Student: A tryptophan sits on a strand at this site, among isoleucine, histidine and charged side chains. The target is [ribosomal protein bS18]-alanine N-acetyltransferase from Bacillota, possibly just one domain of it, and the binder is a 65-residue minibinder.

Target sequence: MNNSDNILLCKATRDHIEEIFNINKLAFATPWSINSIEKEIIDNPHALYIIAVKENMVLGYGGLWIILDEGHITNIAIHPNYRRLGIASLVLSTLIEESKDRGINSITLEVRKSNLAAQNLYKKFGFIEEGCRKNYYSDNLEDAIIMWKHNI

Starting binder: MNRTGWLIVVMKDGTVDVIKLEDIRKYKKSEIKRIIRVYNLPAELVNASDEEIKEYLRGKAEEEQ

How do they meet?

Tutor: Every structure and outcome here is a computational prediction, not an observation. That tryptophan is the target's W65. Binder L7 and L21 lie against it and target I67, while binder R37 pairs with target E110, and binder K29 with target D69 and E70. Each step is compared with the best design so far, and a change is kept only if it scores above that design.

Student: What does N2Y do in the binder's opening loop?

Tutor: It scores level with the start. The asparagine only grazes target W32, and the tyrosine finds no lasting partner. Binder R37 gains contact with target T74, without evident benefit.

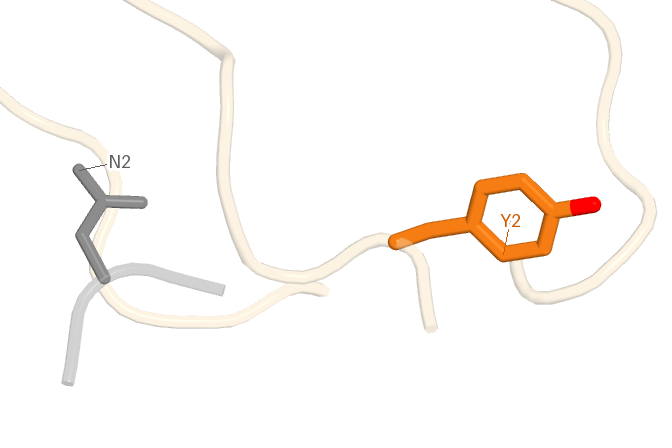
N2Y, with the old binder laid onto the new pose and no target residue close enough to draw; close-ups show old side chains in gray, new ones in orange and target residues in blue. Dashes in these pictures mark polar contacts in a single prediction; a bond that most other predictions lack is treated as absent in the text.

Student: And L21N, in the first helix?

Tutor: It underperforms in silico. Leucine rests against target H46, W65 and I67, whereas the asparagine variant cannot be placed reliably. A small polar amide probably suits this largely nonpolar patch poorly.

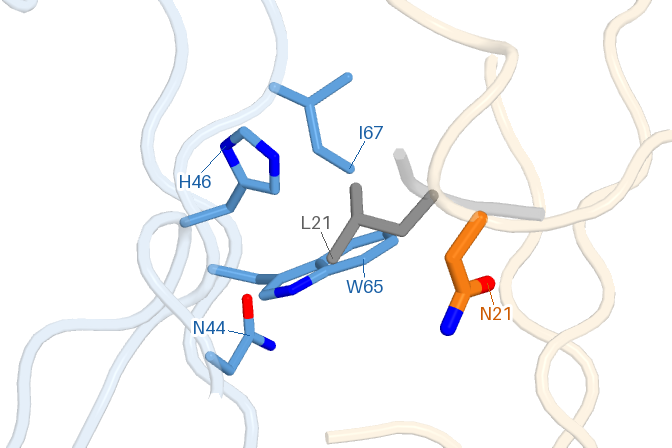
L21N, with target N44, H46, W65 and I67.

Student: What about R3P?

Tutor: Predicted binding is about the same. The loop arginine lies along target W32, and proline only brushes that ring, suggesting that this contact contributes little.

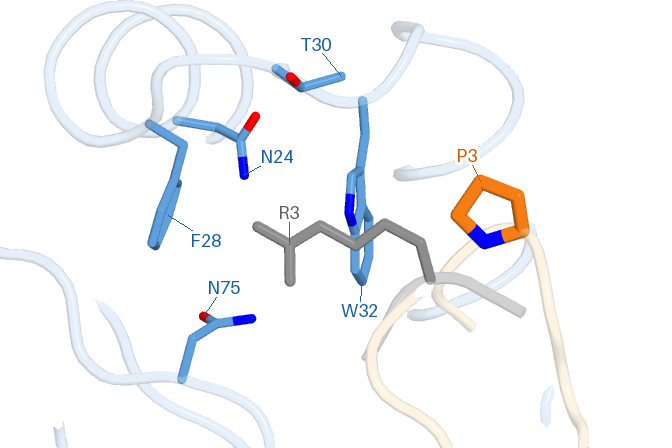
R3P, with target residues including F28, T30 and W32.

Student: How does L21M fare?

Tutor: It ties with the start. Methionine keeps target H46 and W65 but not I67. Binder L7 also loses target W65, and binder R37 its backbone hydrogen bond to target Y136. Set beside asparagine, this suggests that nonpolar character matters more here than exact shape.

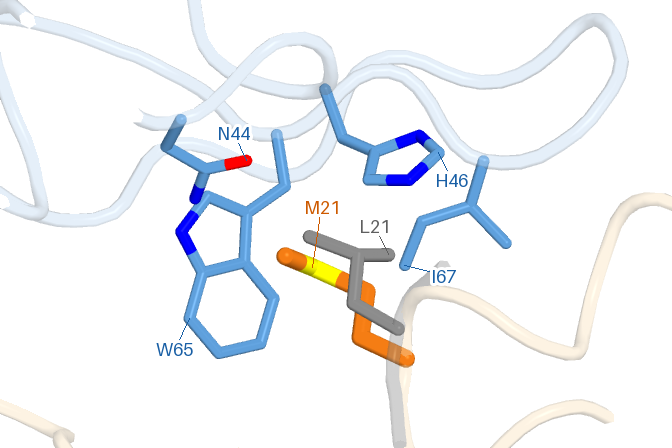
L21M, with target N44, H46, W65 and I67.

Student: What happens with T4L?

Tutor: The prediction hardly moves. Neither threonine nor leucine holds a contact from this loop position, so the added nonpolar surface seems unused. The backbone bond from binder R37 to target Y136 drops out at no clear cost.

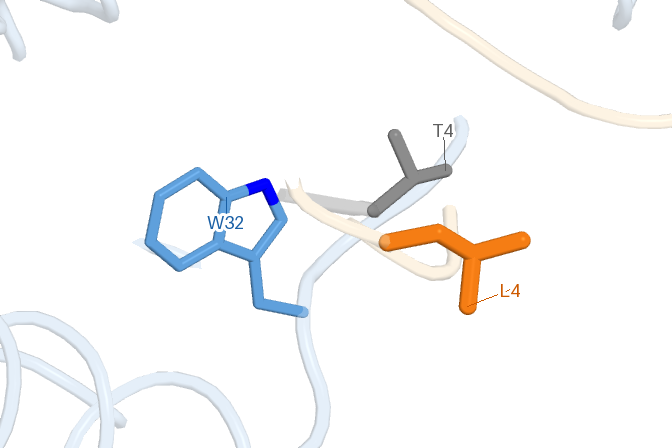
T4L, with target W32.

Student: And R37Y, on the third strand?

Tutor: This is expected to be a weaker binder. Arginine lies against target W65 and H72, hydrogen-bonds to the I73 backbone and forms a salt bridge with E110, while its own backbone bonds to Y136. With tyrosine, the binder's placement becomes uncertain. A neutral, rigid ring presumably cannot replace a flexible chain with a charged tip.

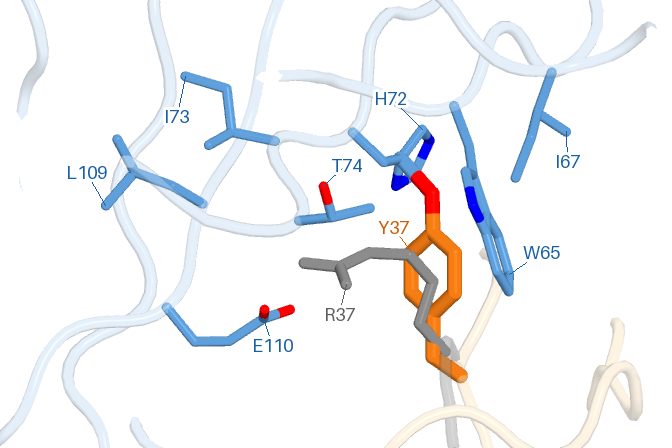
R37Y, with target residues including W65, H72, I73 and E110.

Student: What does E22Q do?

Tutor: It makes no appreciable difference in silico. Glutamate and glutamine both skim target H46 from the first helix, so the charge appears unimportant.

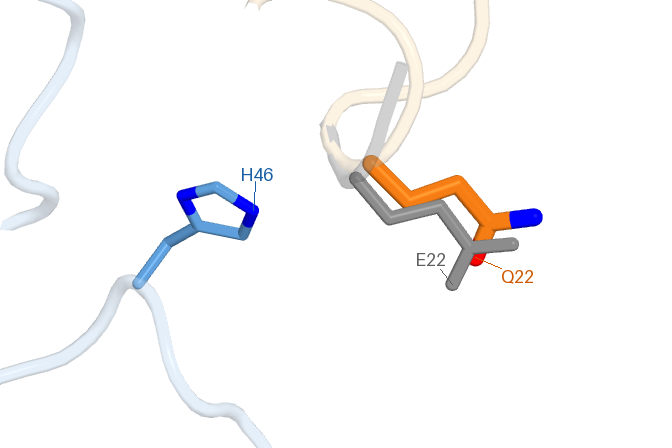
E22Q, with target H46.

Student: How about I36D, on the third strand?

Tutor: It scores alongside the start. Isoleucine leans on target R133, and aspartate keeps that contact while adding a salt bridge. The cost of stripping water from the charges may cancel their attraction.

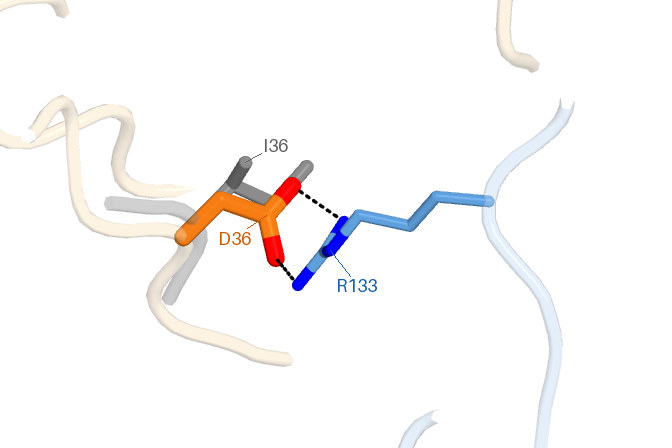
I36D, with target R133.

Student: And R25P, in the first helix?

Tutor: Predicted binding is essentially unchanged. Proline sits more snugly against target H46 than arginine does, but the closer fit brings no clear advantage. The start remains the best design so far.

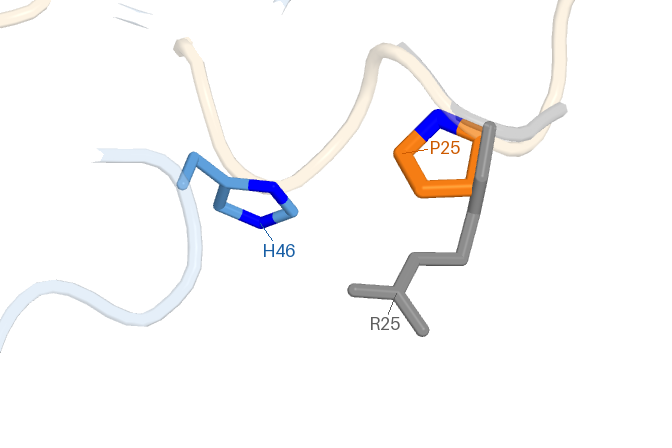
R25P, with target H46.

Student: What comes of E64L, in the second helix?

Tutor: It outperforms the start in silico and is carried forward. Glutamate has no stable partner, whereas leucine hydrogen-bonds through its backbone to target R133. Since the side chain does not make that bond, it may help by settling the helix end nearer the target.

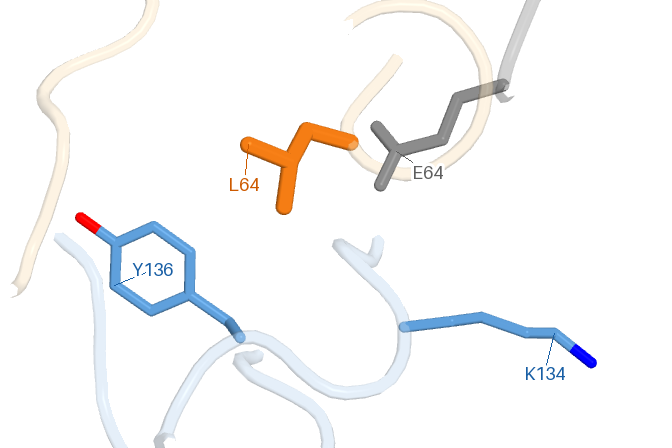
E64L, with the old binder laid onto the new pose, and target K134 and Y136.

Student: What about I35R, on the third strand?

Tutor: It scores far below the E64L design. Isoleucine nestles against target I67 and H72, and with arginine no dependable arrangement emerges. A long, charged side chain is probably hard to accommodate in that space.

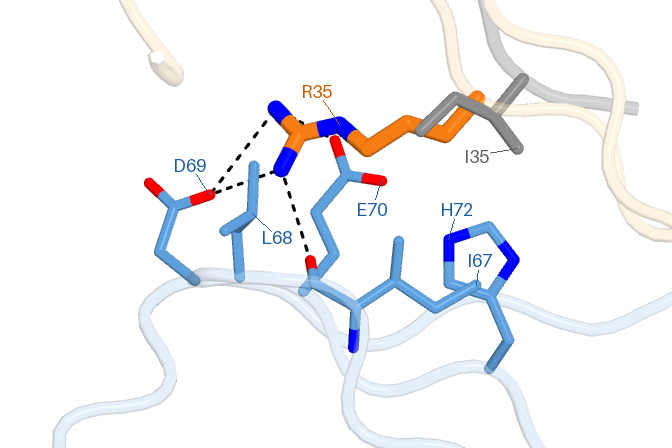
I35R, with target I67, L68, D69, E70 and H72.

Student: And M1G?

Tutor: It is on a par with the best design so far. The terminal methionine touches target W32 and N75, and glycine gives up both. As with R3P, contact with W32 looks dispensable.

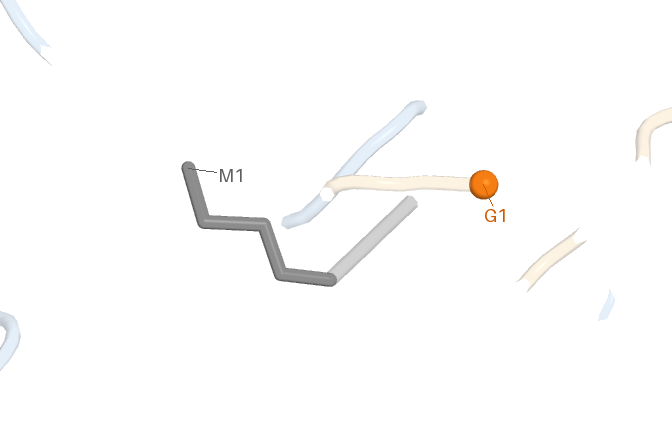
M1G, with the old binder laid onto the new pose and no target residue near enough to draw.

Student: How does I36V compare?

Tutor: Predicted binding is weaker. Valine still meets target R133, and binder R3 even gains contact with target W65, so the contacts do not explain the drop. Nor is lost nonpolar bulk alone a sufficient reason, since aspartate is tolerated here.

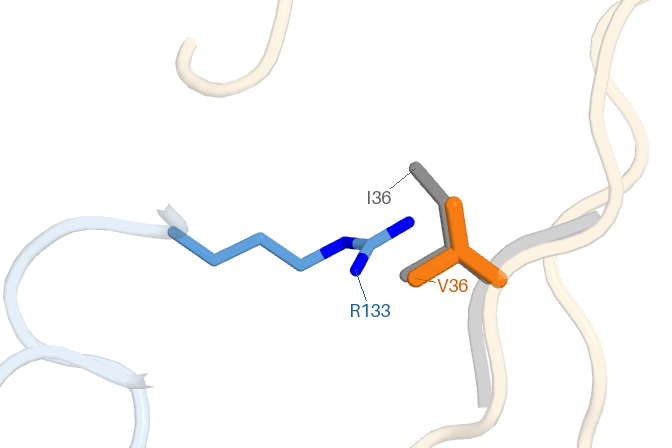
I36V, with target R133.

Student: What does N40D do, in the loop after the third strand?

Tutor: It is expected to be a far stronger binder, so N40D/E64L becomes the best design so far. Asparagine hydrogen-bonds to target S138. Aspartate does too, but also bonds to that serine's backbone and fits closely against it. A carboxylate is a good acceptor for both a hydroxyl and a backbone NH, which may anchor the loop. Elsewhere, binder K60 gains a bond to the backbone of target N135, and binder E63 meets target K134 and N135, although binder R37 loses target H72.

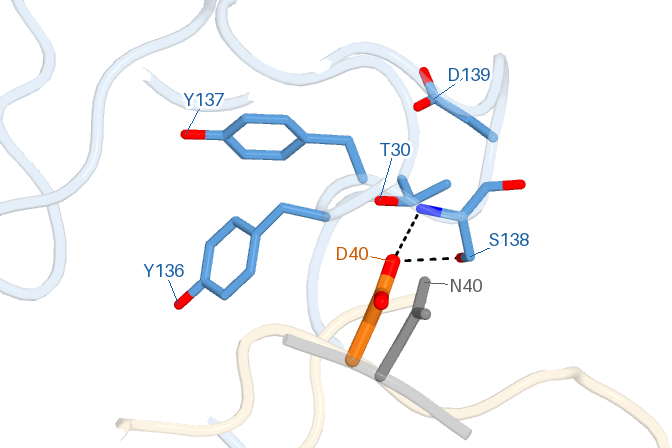
N40D, with target T30, Y136, Y137, S138 and D139.

Student: And D40A?

Tutor: It underperforms by a wide margin in silico. Alanine's methyl group cannot hydrogen-bond, and the hold on target S138 disappears. Binder K60 and E63 also lose contacts with target K134 and N135, supporting the idea that aspartate steadies a broader stretch of interface.

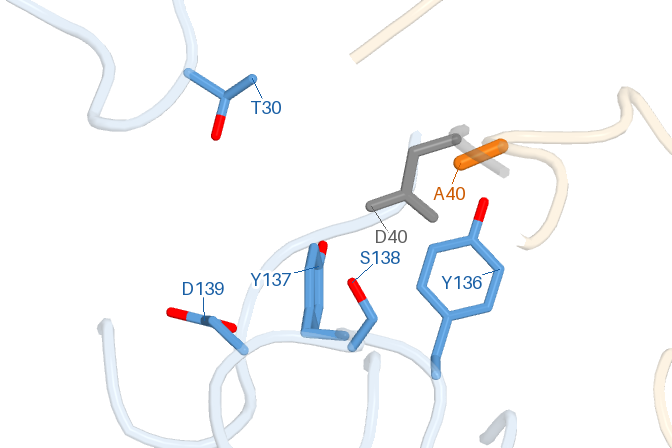
D40A, with target T30, Y136, Y137, S138 and D139.

Student: What about L41G, next along the loop?

Tutor: That scores below N40D/E64L. Either residue only grazes target S138, but with glycine, binder D40 sits less closely against that serine, and binder K60 and E63 lose their respective contacts with target N135 and K134. Glycine's flexibility may loosen the loop.

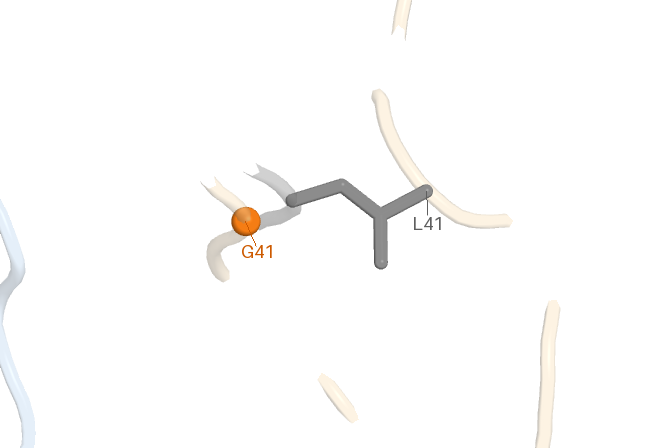
L41G, with no target residue close enough to draw.

Student: How does V38E fare in the same loop?

Tutor: Predicted binding is much weaker. Valine lightly touches target Y136, and glutamate brushes both Y136 and R133 without forming a salt bridge. Close contact is lost between binder Y39 and target Y137, binder D40 and target S138, and binder E63 and target K134. An unpaired charge may disturb how the loop sits.

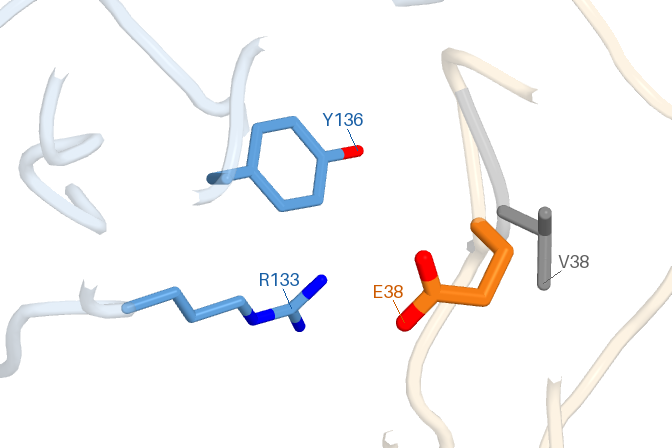
V38E, with target R133 and Y136.

Student: And G5N, in the opening loop?

Tutor: It scores above N40D/E64L and is kept. Glycine and asparagine both make only glancing contact with target W65, and binder E63 sits less closely against target K134 and N135. The contacts leave this gain unexplained.

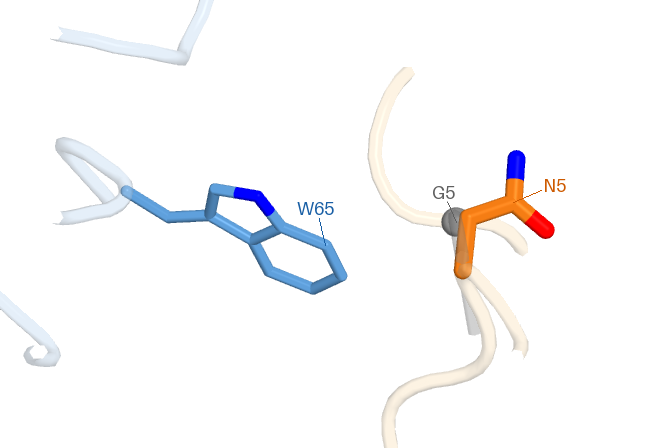
G5N, with target W65.

Student: Which design ranks highest overall?

Tutor: G5N/N40D/E64L, which is expected to be a far stronger binder than the start and has a confidently predicted interface.

Its sequence: MNRTNWLIVVMKDGTVDVIKLEDIRKYKKSEIKRIIRVYDLPAELVNASDEEIKEYLRGKAEELQ

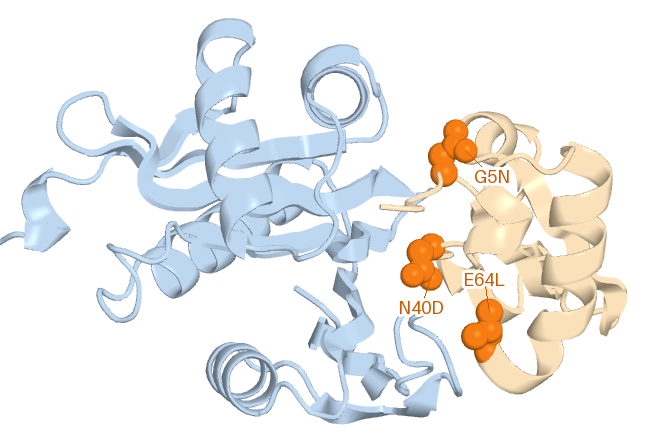
The whole final complex, with the target in pale blue, the binder in pale orange and the side chains that differ from the start as orange spheres.

Student: So what does this target want from a binder?

Tutor: The predictions favor nonpolar side chains over the patch around target W65 and I67, supplied by binder L7, L21, I24 and I35, with methionine tolerated at 21. Beside them, they favor arginine at binder position 37, reaching target E110 and the I73 backbone. Binder K29 pairs with target D69 and E70, and binder Y39 lies against target Y136 and Y137, though no step tests these two positions, or 7 and 24.

Along the target stretch from R133 to S138, the predictions favor aspartate at binder position 40 to accept hydrogen bonds, valine at 38 and leucine at 41 as likely supports, and leucine at 64. They also prefer asparagine to glycine at 5, while the first four positions seem permissive.

They argue against asparagine at binder position 21, arginine at 35, valine at 36, tyrosine at 37, glutamate at 38, alanine at 40 and glycine at 41. The largest predicted losses come from putting those charges at 35 or 38, or from removing the carboxylate at 40.